Interviewer: The target is an ACT domain-containing protein from the Terrabacteria group, with this sequence: MLIKQLSVFIENKEGRLKDVTQVLRKHNINIASFSLADTAEYGMLRMIVSDPDKGRQVLKEEGFSVKLTDVIAVKISQQPGTLNEVLNIIFEAGLSIEYMYTLATTGRDTSIIMKASDLNCALEELKRNGYEVCSAKEAYEINNIANK

The starting minibinder is: MTVVEFFRSEEYRRDFDRIYAELRRRLPGVSEKTARNIVQSELGNKFLARVNGLSEDEAVRQYELLMYLFQ

This is the structural model for those sequences.
Amino acid sequence: MLIKQLSVFIENKEGRLKDVTQVLRKHNINIASFSLADTAEYGMLRMIVSDPDKGRQVLKEEGFSVKLTDVIAVKISQQPGTLNEVLNIIFEAGLSIEYMYTLATTGRDTSIIMKASDLNCALEELKRNGYEVCSAKEAYEINNIANK
Amino acid sequence: MTVVEFFRSEEYRRDFDRIYAELRRRLPGVSEKTARNIVQSELGNKFLARVNGLSEDEAVRQYELLMYLFQ
Repeated sequence: MLIKQLSVFIENKEGRLKDVTQVLRKHNINIASFSLADTAEYGMLRMIVSDPDKGRQVLKEEGFSVKLTDVIAVKISQQPGTLNEVLNIIFEAGLSIEYMYTLATTGRDTSIIMKASDLNCALEELKRNGYEVCSAKEAYEINNIANK
Repeated sequence: MTVVEFFRSEEYRRDFDRIYAELRRRLPGVSEKTARNIVQSELGNKFLARVNGLSEDEAVRQYELLMYLFQ
């Protein structure tokens, strides 16, 4: 199941990162996980939030360049080697990973956000090898329980 | 400090080189591109926490968890 990531282009101007988090807070949108990347001309803020459609809307209304990007979230047990095994499954399928980062953890498992070259193929290969992925509902609910 | 200024800072470059070298030694199956993205994300998350007045410790814990899971 593909989930929606907020991808926000951050201008080279002080305070813009703080502005993004304040807008989302104002609209009661929780941030479970984020990743900041450099694209040479500006920053790219990637976020998993509780309401991605609303997040895109309110940020766009505040003048940010923002889009929703499809990603997958792979559930792994907290044991050594499990993430490396997931990566090997993806690479042996002929796929690449552009980036990955940790989604907020609940319970016994950790979820890893991945942007692969072919998300549907990655999903199929992971499921075939016994790995679970987060549904959109699960990913967005993780955001909501982060208040604990 | 702006996002672009952070990614060009001496702090970032020094930390990047140290962490990248460690990641490549521990995770030989990870491509150079993916390794660079992991390190960049880790350091960027520390900067994001700093700018928002949040603890940088959570970004460090996320990095340590990833390294543990790669073993």

Designer: All structures and effects on binding here are computed, not measured, and each outcome reflects how a predicted interface scores.

Interviewer: The first step is Leu48→Ala, in the binder's third helix. How does it fare?

Designer: It ranks better than the start and is carried forward. Leucine touches the target's Leu17 and Phe34, while alanine keeps only Phe34. Further along the helix, binder hydrogen bonds to the backbone of target Ile97 and Glu98 give way to one with Met100, so the smaller side chain may let the helix settle differently.

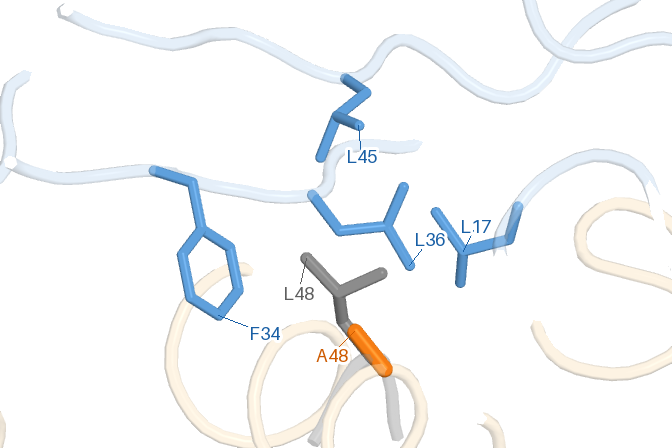
Leu48→Ala, with the old side chain gray, the new one orange, and target Leu17, Phe34, Leu36 and Leu45 blue. In every panel, a dashed line is a polar contact in that particular model; the text follows the consensus of the predictions, so the two can differ.

Interviewer: What about Ser41→Asn, in the same helix?

Designer: It is superior by the score to the best design so far, and it stays. Asparagine preserves serine's hydrogen bond to target Ser35 and adds one to the backbone of Met100. Its longer amide side chain seems able to bridge the two target strands.

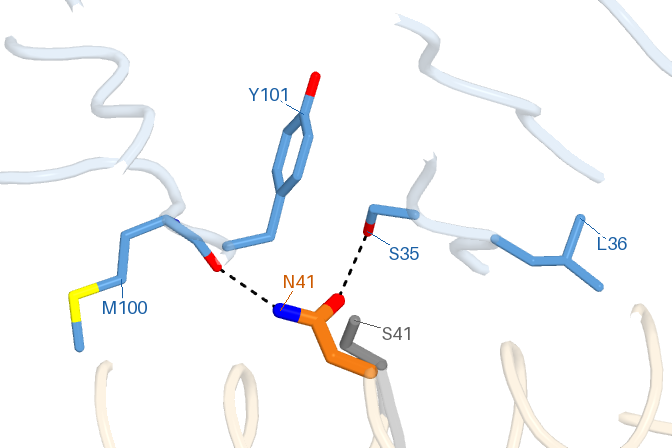
Ser41→Asn with target Ser35, Leu36, Met100 and Tyr101.

Interviewer: And Phe70→Asn, in the fourth helix?

Designer: That ranks far worse, so phenylalanine remains. The ring lies against target Leu83, Asn84, Leu87 and Met100. Asparagine hydrogen-bonds to the Asn84 backbone but reaches neither Leu87 nor Met100. A small polar group is probably poor cover for this largely hydrophobic patch.

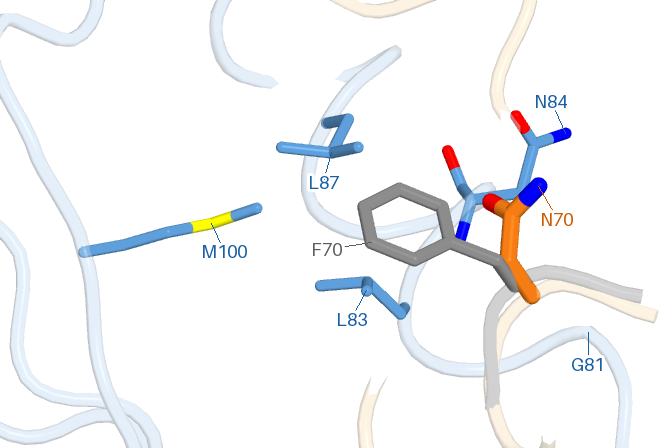
Phe70→Asn beside target Leu83, Asn84, Leu87 and Met100.

Interviewer: What happens when Asn52→Leu, in the third helix, comes with Phe70→Leu?

Designer: The pair ranks far better, and both join the best design so far. Binder position 52 gives up a hydrogen bond to target Thr21 and now rests against Leu17 and Lys18 as well as Thr21. Binder Leu70 loses target Met100 but still covers Leu83, Asn84 and Leu87. Broader nonpolar contact at 52 or an easier fit at 70 could explain the gain, but neither mutation can be credited alone.

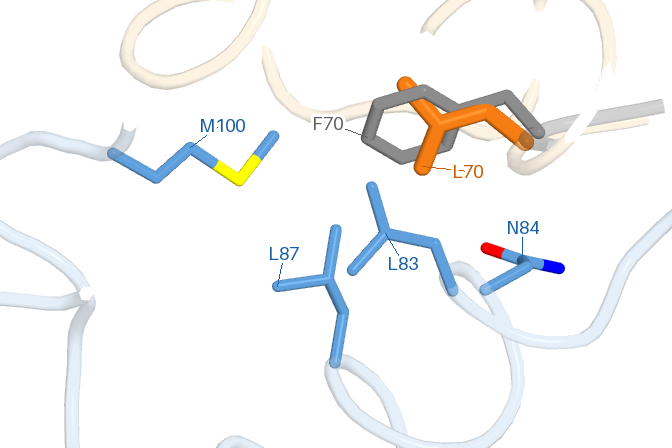
Phe70→Leu with target Leu83, Asn84, Leu87 and Met100.

Interviewer: How does Phe47→Leu do, in the third helix?

Designer: It is inferior by the score and is dropped. Phenylalanine only grazes target Leu36, and leucine makes fuller contact there. However, binder Leu52 loses target Leu17, and binder Leu69 loses a backbone hydrogen bond to target Asn84. The cost may lie in those shifts elsewhere.

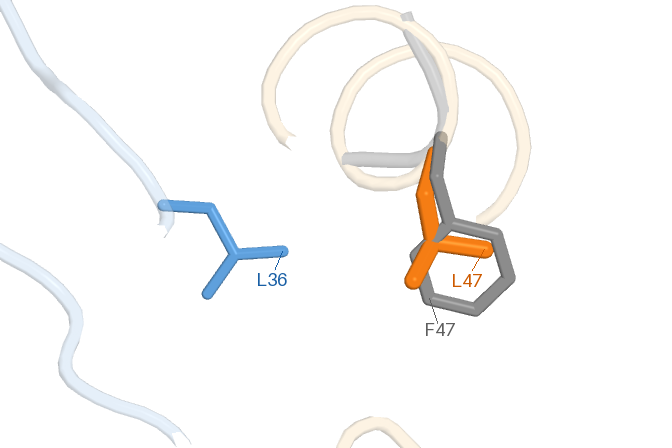
Phe47→Leu next to target Leu36.

Interviewer: Back in the fourth helix, what does Leu70→Ala do?

Designer: The design ranks far worse, so leucine stays. Alanine has a backbone hydrogen bond to target Asn84, but leucine's packing against Leu83, Asn84 and Leu87 is gone. Binder Leu27 and Val30 pick up target Leu87 and Phe91, apparently without making up for it. A methyl group seems too small for this patch.

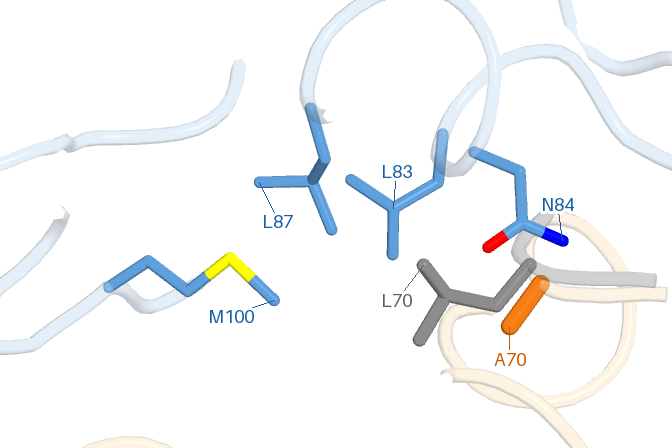
Leu70→Ala facing target Leu83, Asn84, Leu87 and Met100.

Interviewer: And next door, Leu69→His?

Designer: It ranks worse and is not kept. Leucine nestles among target Ile76, Gln78, Leu83 and Thr110, while its backbone hydrogen-bonds to the stretch from Gly81 to Asn84. Histidine retains all of that except Thr110, and adds hydrogen bonds to Ser77, Gln79 and Thr82. Those bonds may not repay the cost of taking a polar ring out of water.

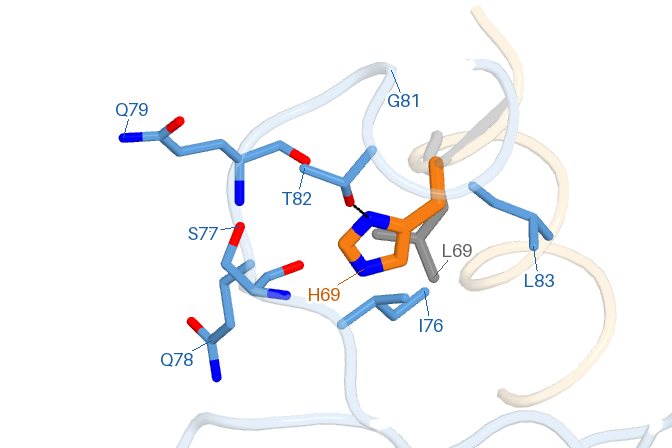
Leu69→His among target Ile76, Ser77, Gln78, Gln79, Thr82 and Leu83.

Interviewer: In the first helix, what comes of Phe7→Lys?

Designer: By the score it is far inferior, and phenylalanine is retained. The ring spans target Leu36, Ala37 and Asp38. Lysine forms a salt bridge with Asp38 and a hydrogen bond to the Ala37 backbone, but lets go of Leu36. This strand appears to favor a broad nonpolar face over a charge pair.

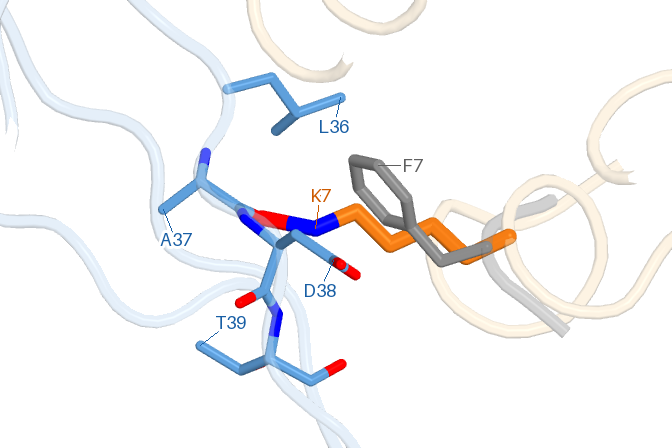
Phe7→Lys along target Leu36, Ala37, Asp38 and Thr39.

Interviewer: What about Leu54→Phe, in the loop after the third helix?

Designer: It ranks about the same, so leucine stays. Leucine has no consistent contact with the target, whereas phenylalanine reaches its Phe34 and Ala146. The contacts don't explain why that brings no gain.

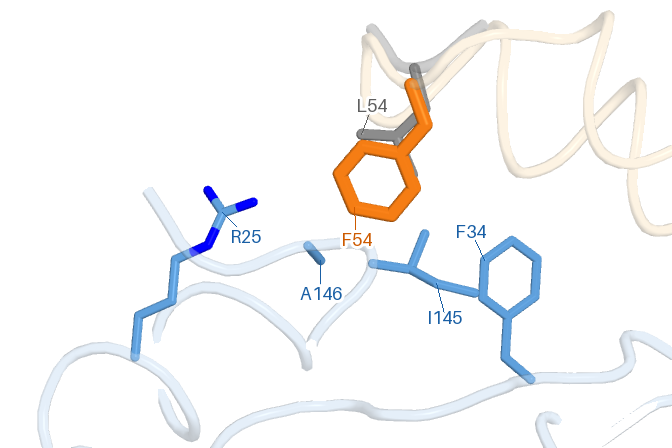
Leu54→Phe near target Arg25, Phe34, Ile145 and Ala146.

Interviewer: And Val51→Ala, in the third helix?

Designer: The score is essentially unchanged, and the mutation is not carried forward. Valine leans on target Leu17, which alanine hardly reaches. That contact seems dispensable, perhaps because binder Leu52 also covers it.

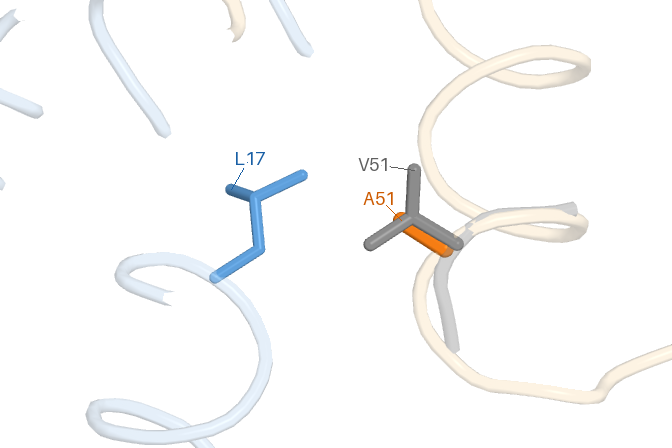
Val51→Ala beside target Leu17.

Interviewer: How do Tyr68→Arg and Leu70→Gln fare together, in the fourth helix?

Designer: They rank far worse, and both are discarded. Tyrosine lies against target Gln79 and Pro80, while arginine finds no lasting partner there. Glutamine hydrogen-bonds to target Asn84 but gives up leucine's packing. That fits the apparent need for hydrophobic bulk at binder position 70, though this step cannot divide the blame.

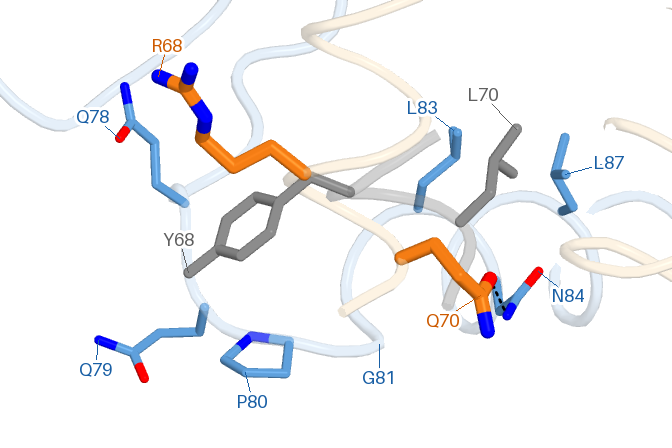
Tyr68→Arg and Leu70→Gln with target Gln79, Pro80, Leu83, Asn84 and Leu87.

Interviewer: What about Val3→Leu in the first helix, with Asn37→Trp in the third?

Designer: That combination is far inferior by the score, so neither stays. At binder position 3, leucine keeps target Leu36 but exchanges Ile10 and Leu17 for Gly43. At 37, tryptophan touches target Met100 but loses asparagine's hydrogen bond to that residue's backbone and its contact with Tyr99. Either larger side chain could be a poor fit.

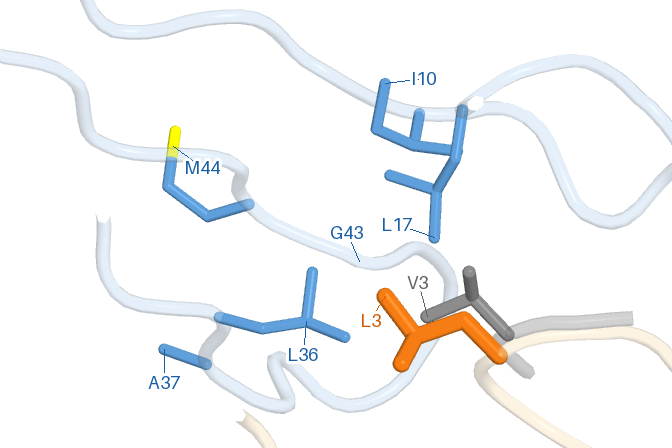
Val3→Leu among target Ile10, Leu17, Leu36 and Gly43.

Interviewer: What does Thr2→Tyr do, near the binder's amino terminus?

Designer: It ranks worse, and threonine remains. Both residues lie along the target's Asn12, Lys13 and Glu14, but only threonine hydrogen-bonds to Asn12. The backbone of binder Met1 also loses its bond to target Glu14. Tyrosine probably holds its hydroxyl too far out to serve this loop.

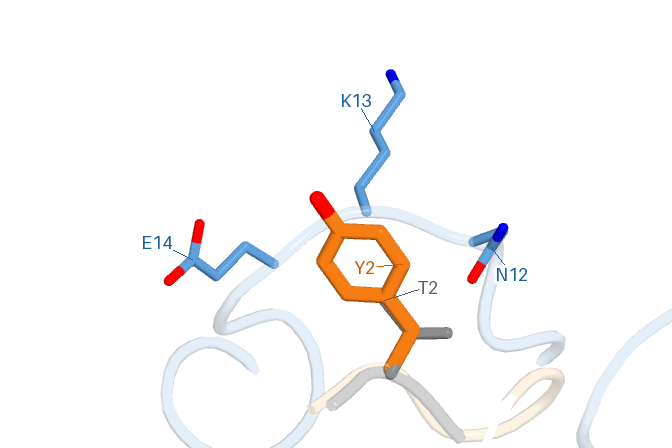
Thr2→Tyr against target Asn12, Lys13 and Glu14.

Interviewer: And Gly44→Leu, in the third helix?

Designer: It ranks far worse and is set aside. Glycine just brushes target Leu36, while leucine contacts Leu36, Ala37 and Asp38. Meanwhile, binder Val3 loses target Ile10 and Leu17, and binder Thr2 loses target Glu14. The added bulk may lever the binder's amino-terminal end out of place.

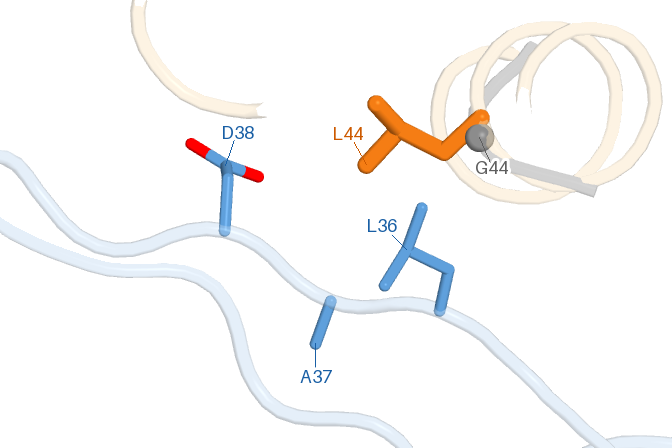
Gly44→Leu opposite target Leu36, Ala37 and Asp38.

Interviewer: What about Gly44→Tyr?

Designer: This too is far inferior by the score to the best design so far, which keeps its glycine. Tyrosine meets the same target residues as leucine. Binder Thr2 again loses target Glu14, and binder Asn45 loses its hydrogen bond to the backbone of target Phe34. Together, these steps suggest that the helix passes too close to the target strand for a large side chain.

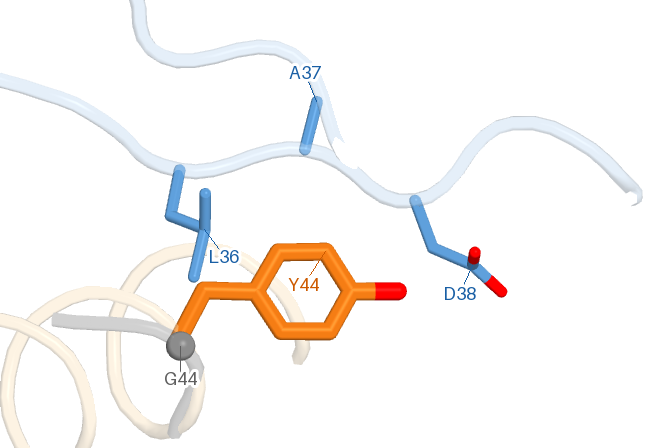
Gly44→Tyr with target Leu36, Ala37 and Asp38.

Interviewer: How does Val3→Ile do alongside Glu58→Gly, in the fourth helix?

Designer: The pair ranks worse, and neither is adopted. Isoleucine holds on to target Ile10 and Leu36 but trades Leu17 for Gly43. Binder position 58 has no stable target contact in either form, though glycine can destabilize a helix. The cause could be altered packing, a looser helix or both.

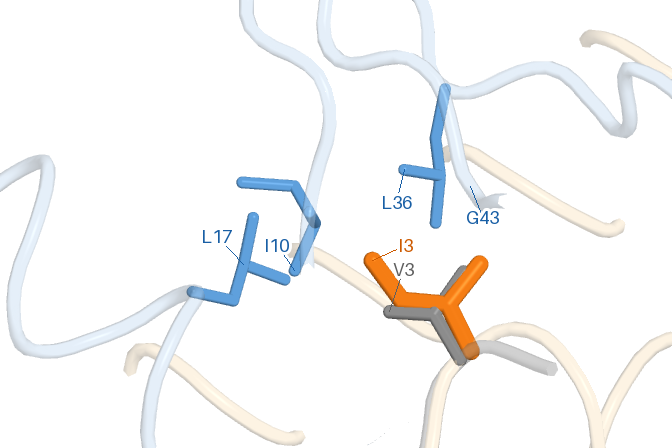
Val3→Ile near target Ile10, Leu17, Leu36 and Gly43.

Interviewer: And Leu52→Phe, in the third helix?

Designer: It ranks about level, so leucine stays. Phenylalanine keeps target Leu17 and Thr21, loses Lys18, and reaches Phe34 and Leu45. The site seems to accept either hydrophobic shape without rewarding the extra size.

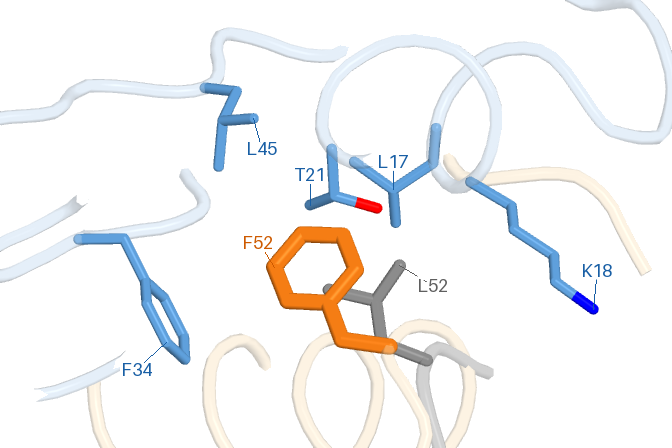
Leu52→Phe among target Leu17, Lys18, Thr21, Phe34 and Leu45.

Interviewer: Which design is best overall?

Designer: The one carrying Ser41→Asn, Leu48→Ala, Asn52→Leu and Phe70→Leu. It ranks far better than the start, and its interface is predicted with confidence. Its sequence is: MTVVEFFRSEEYRRDFDRIYAELRRRLPGVSEKTARNIVQNELGNKFAARVLGLSEDEAVRQYELLMYLLQ

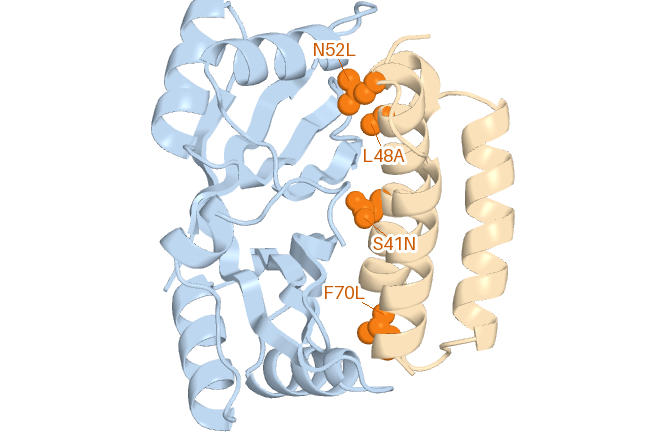
The whole final complex, with the target pale blue, the binder pale orange, and side chains that differ from the start as orange spheres.

Interviewer: What does this target want from a binder?

Designer: The predictions favor substantial hydrophobic side chains at several binder positions: Phe7 over the target strand from Leu36 to Asp38, Leu69 against target Ile76 and Leu83, and Leu70 against target Leu83 and Leu87. Leucine or phenylalanine suits position 52, beside target Leu17 and Thr21. Binder Phe47 is preferred to leucine, while the case for Val3, Asn37 and Tyr68 rests only on paired mutations.

Where the third helix approaches target Phe34 and Leu36, they favor small residues, with glycine at 44 and alanine at 48. Compact polar side chains supply hydrogen bonds, from binder Thr2 to target Asn12 and from binder Asn41 to target Ser35.

The predictions argue against bulk at 44, a tiny side chain at 70, and polar replacements at 7, 69 or 70, even when those add hydrogen bonds or a salt bridge.